Interviewer: The target is a thermonuclease family protein from Cellulomonadaceae: MLVVAWIGLGRPTTVDALTAALPWQQVTTTTTAPPAQAPAAAPAPAPVDTTDLTTPPADVEGPFRVVRVVDGDTIVVARPDRETRVRLIGIDTPESVAPDRPVECFGPEASARTTELLAGQTVTLRGDPTQDSVDQYGRELDYVWLPDGRLLNHVLVAEGFAVEHTYAAPYAYQQHLRDAQQQAQDAGAGLWSATTCGGVTG

The starting design is an 84-residue minibinder: MTFLEKLKEALEEEKEDGNPTSEDLANNVFNMLDYAAKNPEVEFDFTKEELLEFLKEWLKEKGYSYEEFMKDLEEFVEEKRKKQ

How does it sit?

Designer: Every structure and verdict on binding here comes from prediction, not measurement. Helix 1 reaches target R68, R85 and P99, helix 2 lies along the target's D132 to G138 loop, and a binder loop meets target W6.

Interviewer: With that as the baseline, what does D17I/V77Y do?

Designer: Binder D17 forms salt bridges with target R68 and R85, while V77 grazes target L22. The design ranks far lower, with no reliable pose. Losing the charge pairing is a plausible cause, though V77Y may contribute.

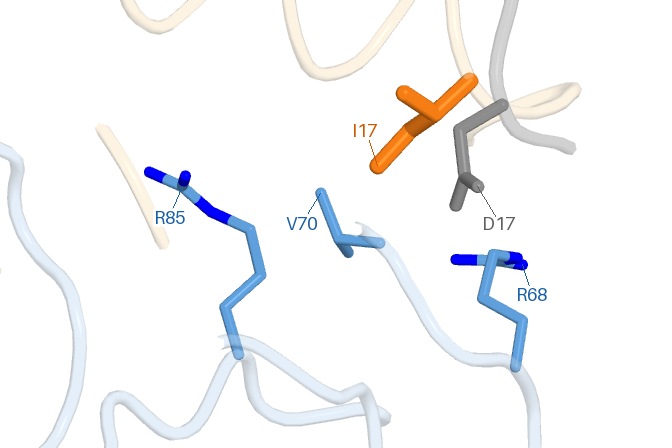
D17I beside target R68, V70 and R85, with the old side chain gray, the new one orange and target residues blue. Throughout, dashed lines are the polar contacts of just the one model drawn; the text follows the consensus of the predictions, so the two can differ.

Interviewer: And M32L?

Designer: Binder M32 rests against target Q136 and Y137. This edit alone is predicted to impair binding severely, leaving no dependable pose. Branched leucine probably cannot fit where flexible methionine does.

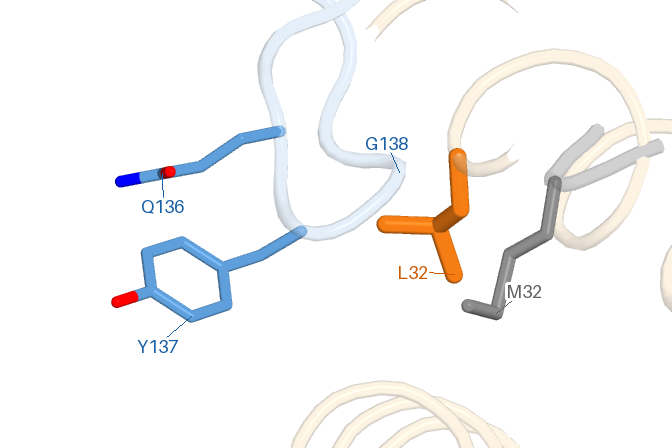
M32L with target Q136, Y137 and G138.

Interviewer: What about D17K/D45I/E74M?

Designer: Of these, only D17 has steady contacts, notably the two target arginines. The calculation strongly disfavors the design and cannot place it confidently. Lysine probably repels those arginines, but its effect isn't isolated.

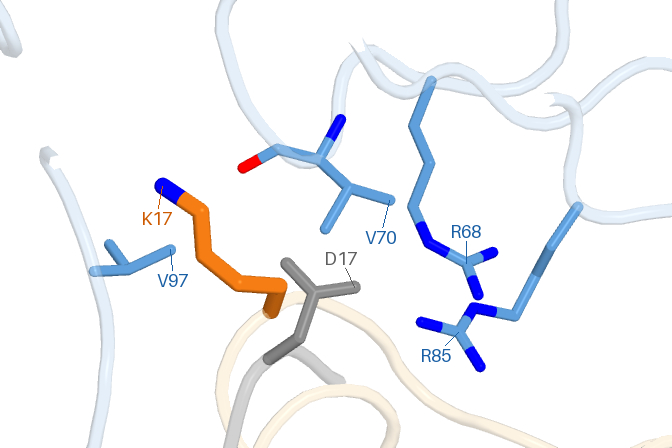
D17K with target R68, V70 and R85.

Interviewer: How does N27Y/D34S/F44L fare?

Designer: N27 touches target R82, D34 has no steady partner, and F44 lies against target W6. The design ranks higher and becomes the baseline. In a shifted pose, Y27 still meets target R82, while L44 nestles against target L22, P23 and W24 and makes a backbone hydrogen bond with target Q25. Binder F46 and K48 gain contacts too. The loop's new hydrophobic seat may explain the gain, though no single edit can take credit.

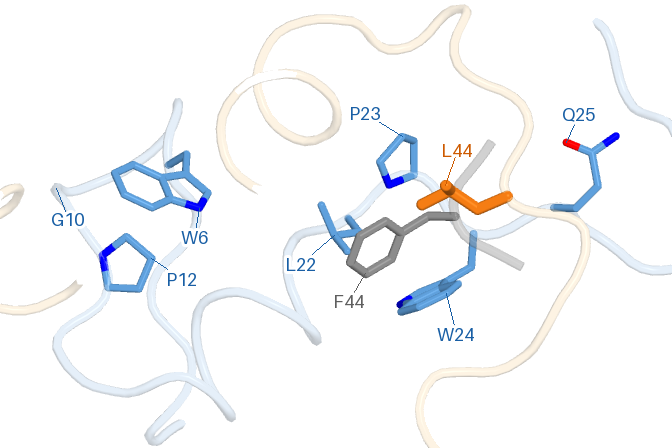
F44L with target W6 and L22 to Q25.

Interviewer: What happens with N28K/V77M?

Designer: N28 brushes target R85, Y137 and G138, and V77 now sits against target T13 to V15. The pair is predicted to destabilize the complex greatly, and no clear pose emerges. Lysine near an arginine, or crowding by methionine, could be responsible.

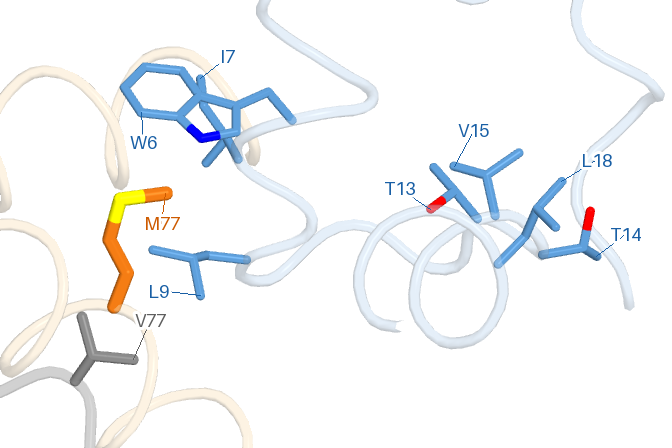
V77M with target T13, T14, V15 and L18.

Interviewer: And E43K?

Designer: E43, in the binder's loop, only grazes target Q25. The ranking hardly moves, so the baseline stays. K43 finds no lasting partner, suggesting that charge matters little here.

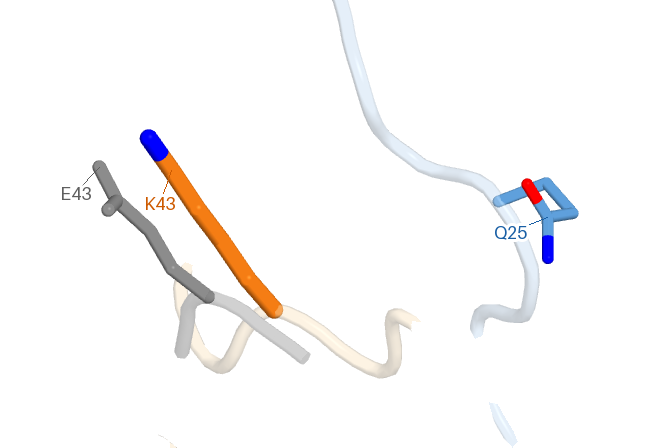
E43K with target Q25.

Interviewer: What about K48R?

Designer: K48, on helix 3, forms a salt bridge with target D16 and a hydrogen bond with target T19. The design ranks about level and isn't kept. R48 holds neither contact, so both seem dispensable.

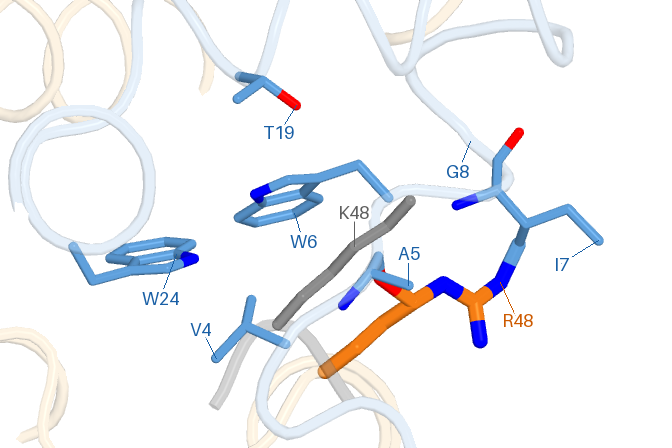
K48R with target W6, T19 and W24.

Interviewer: How about A37L/E78D?

Designer: A37 touches target W6, and E78 skims target T13. The calculation disfavors the pair. L37 meets target L22, D78 has no steady contact, and binder K48 loses its hydrogen bond. These contacts don't clearly explain the drop.

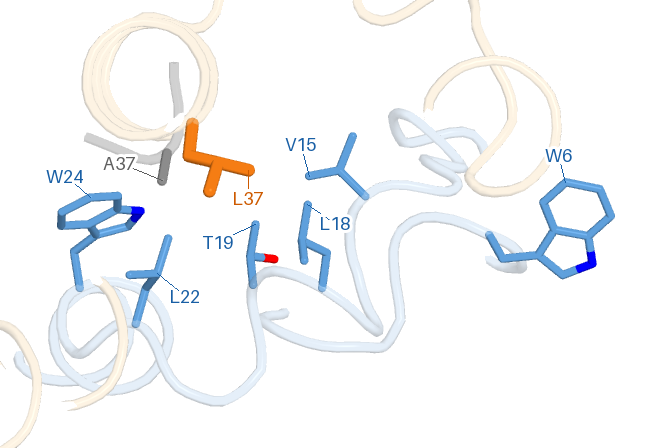
A37L with target W6, L18 and L22.

Interviewer: What does N39Y do?

Designer: N39, in the binder's loop, lightly touches target P23 and D132. Predicted binding is essentially unchanged, and the baseline stands. Y39 hydrogen-bonds to target D132, but binder Y35 loses its packing on target D132 and V134, perhaps cancelling the gain.

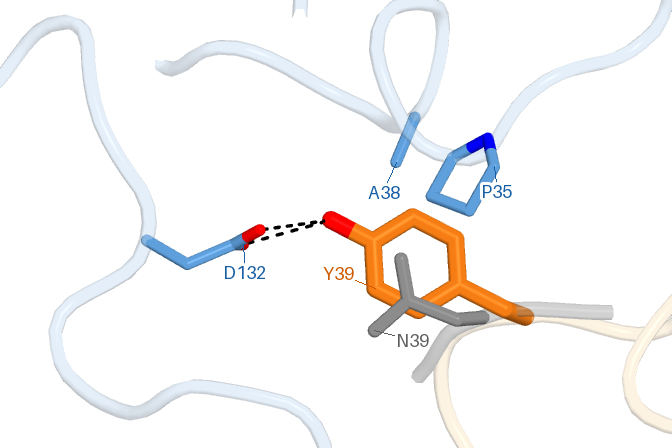
N39Y with target P35, A38 and D132.

Interviewer: And L33V/L44W?

Designer: L33 contacts target L18, and L44 occupies the target's L22 to Q25 patch. This design ranks far lower. V33 keeps its partner, but the pose shifts and W44 lies against target W6, R11, P12 and A17, while binder F46 loses target W24. Tryptophan is probably too large for the leucine's seat.

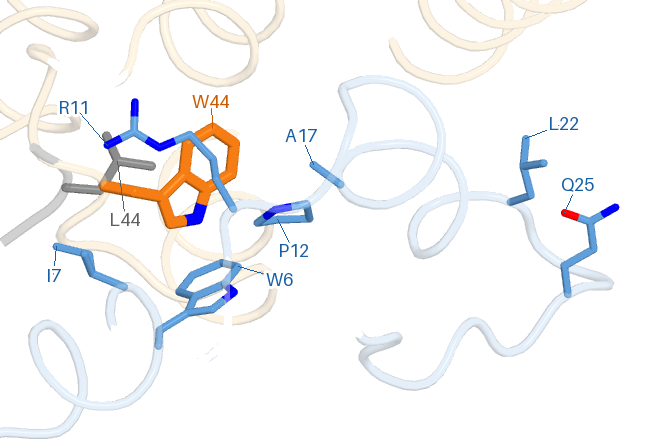
L44W with target W6, R11, P12, A17 and L22.

Interviewer: What about E9P/N31E/L44W?

Designer: E9 pairs with target R101, N31 hydrogen-bonds to the backbone of target G138, and L44 sits as before. The edits are predicted to impair binding sharply, with no trustworthy pose. Each is suspect: proline disrupts helices, glutamate's side chain cannot donate that hydrogen bond, and tryptophan adds bulk.

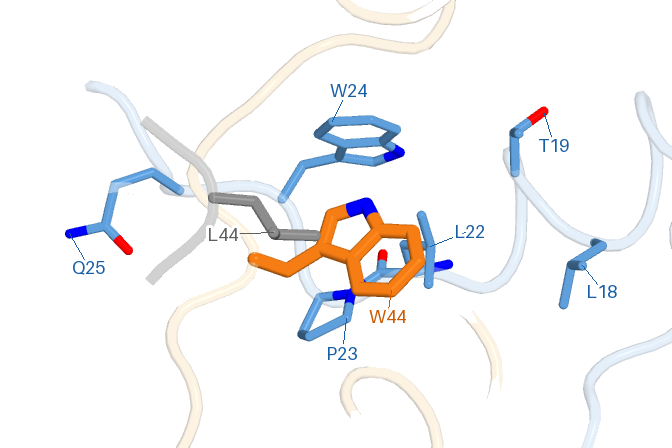
L44W, laid onto the earlier design's pose, with target L22 to Q25.

Interviewer: How does E12R/Y35M/R81M compare?

Designer: Y35 spreads across target D132 and V134 to Q136, E12 grazes target P99, and R81 touches target T13. The design is heavily disfavored by the calculation, and its placement is uncertain. Losing the broad aromatic face is a likely reason, though the other edits could share the blame.

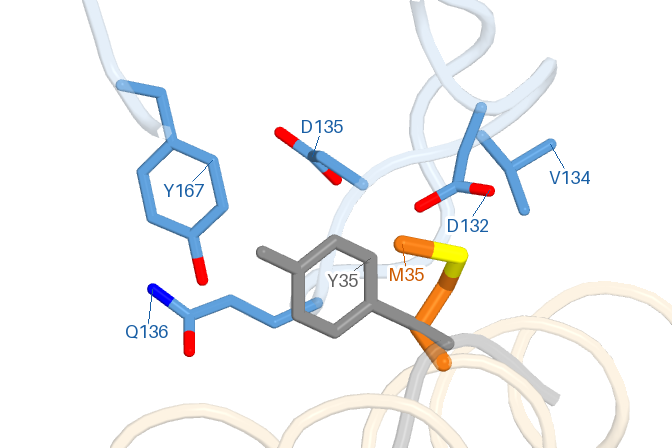
Y35M with target D132, V134, D135 and Q136.

Interviewer: And E14M?

Designer: E14, on helix 1, lies against target R85 without forming a salt bridge. The edit is predicted to improve binding greatly and joins the baseline. M14 still contacts that arginine. As the pose shifts, binder N28 gains a hydrogen bond to it and packs against target G138, while binder D17 loses its salt bridge to target R85. Methionine may suit the arginine's hydrocarbon stem, and avoids the cost of partly burying an unpaired charge.

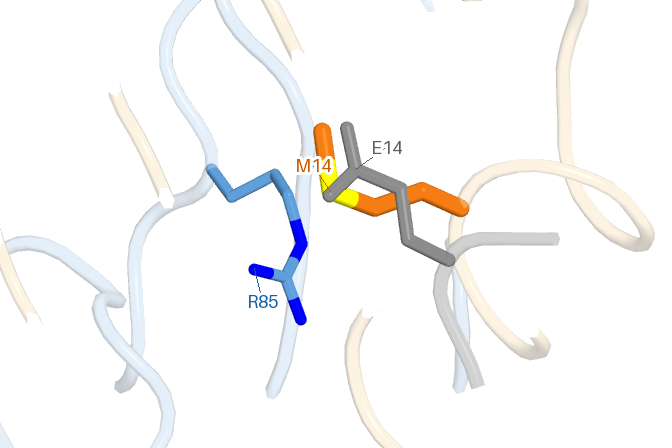
E14M with target R85.

Interviewer: What does V42F do?

Designer: V42, in the binder's loop, has no steady target contact. The design ranks lower. F42 reaches target Q136, but the pose moves and binder K6 loses its hydrogen bond to that residue, apparently a poor trade.

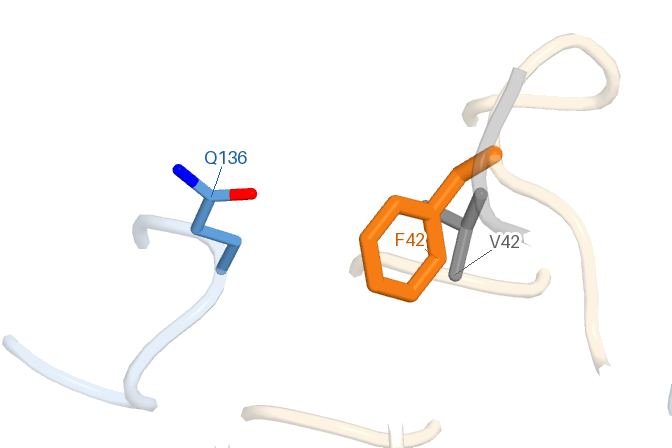
V42F with target Q136, the old binder laid onto the new pose.

Interviewer: What about E23R/N39H?

Designer: E23 skims target R82, and N39 skims target D132. The pair is predicted to stabilize the complex and is carried forward. R23 forms a salt bridge and a backbone hydrogen bond with target D81, while H39 hydrogen-bonds to target D132. The pose adjusts, adding hydrogen bonds from binder D24 and Y27 to target E83 and E140 respectively, though binder E9 loses its salt bridge. Matching the target's acidic residues probably helps, but the two edits can't be separated.

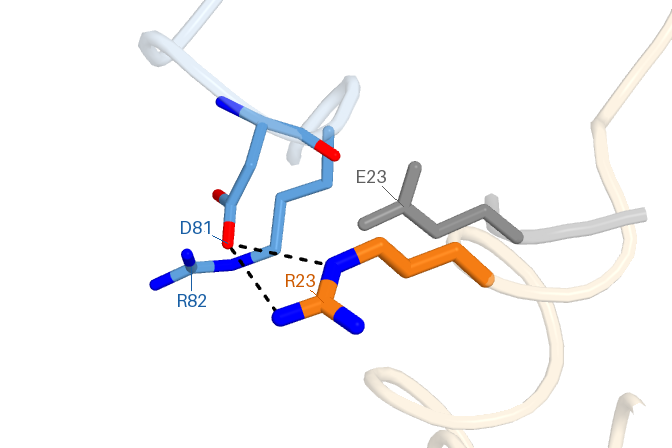
E23R with target D81 and R82.

Interviewer: How does A10K/L44V/L52R fare?

Designer: A10 brushes target R85 and Y137, L44 holds the target's L22 to Q25 patch, and L52 has no steady partner. The calculation disfavors this design. K10 meets target Y137, but V44 and R52 make no lasting contact, and binder K6 and N28 lose interactions in a shifted pose. Valine may be too short, although either new charge could also hurt.

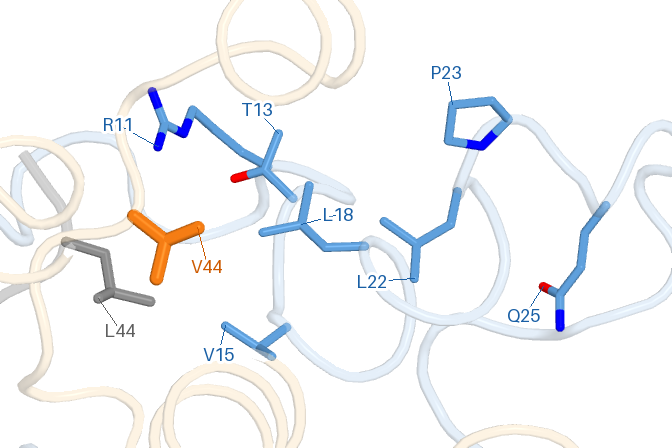
L44V with target L22, P23 and Q25.

Interviewer: And Q84L?

Designer: Q84, at the binder's tip, grazes target P39. The design ranks about the same and isn't kept. L84 merely brushes target I7 in a shifted pose, so this end probably contributes little.

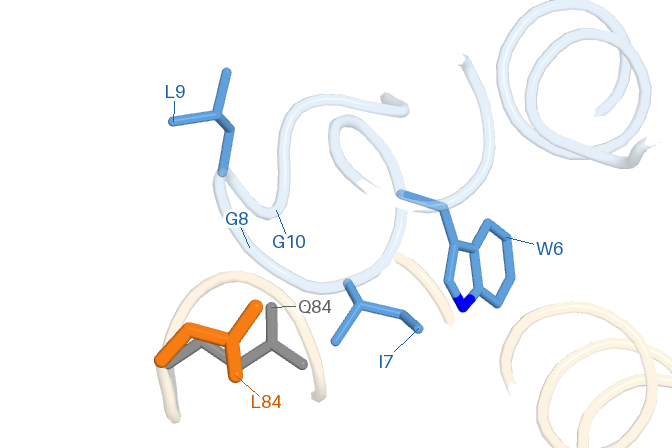
Q84L with target W6 to G10, the old binder laid onto the new pose.

Interviewer: Which design is best overall?

Designer: The one carrying E14M/E23R/N27Y/D34S/N39H/F44L, which ranks far higher than the start and has a confidently predicted interface: MTFLEKLKEALEEMKEDGNPTSRDLAYNVFNMLSYAAKHPEVELDFTKEELLEFLKEWLKEKGYSYEEFMKDLEEFVEEKRKKQ

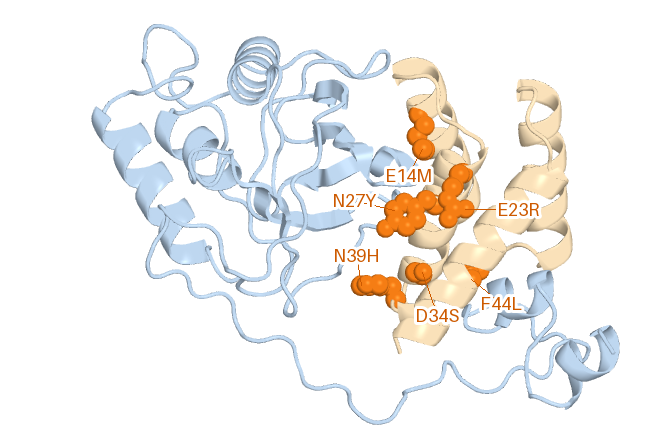
The whole final complex, with the target pale blue, the binder pale orange and side chains that differ from the start as orange spheres.

Interviewer: So what does this target want from a binder?

Designer: The predictions most clearly favor methionine at binder position 14, against target R85, and at 32, against target Q136 and Y137. Single edits support both. Combined edits suggest an acid at 17 for target R68, asparagines at 28 and 31 to hydrogen-bond with the target's loop backbone, and an aromatic ring at 35 to cover that loop. They also point to leucine at 44 for target L22 to W24, arginine at 23 for target D81 and histidine at 39 for target D132, although a hydrogen bond from tyrosine at 39 brings no gain.

The predictions disfavor designs that put lysine near the target's arginines, make binder position 44 much larger or smaller, or add bulk at 37, 42 or 77. A new contact seems worthwhile only when it outweighs those it displaces.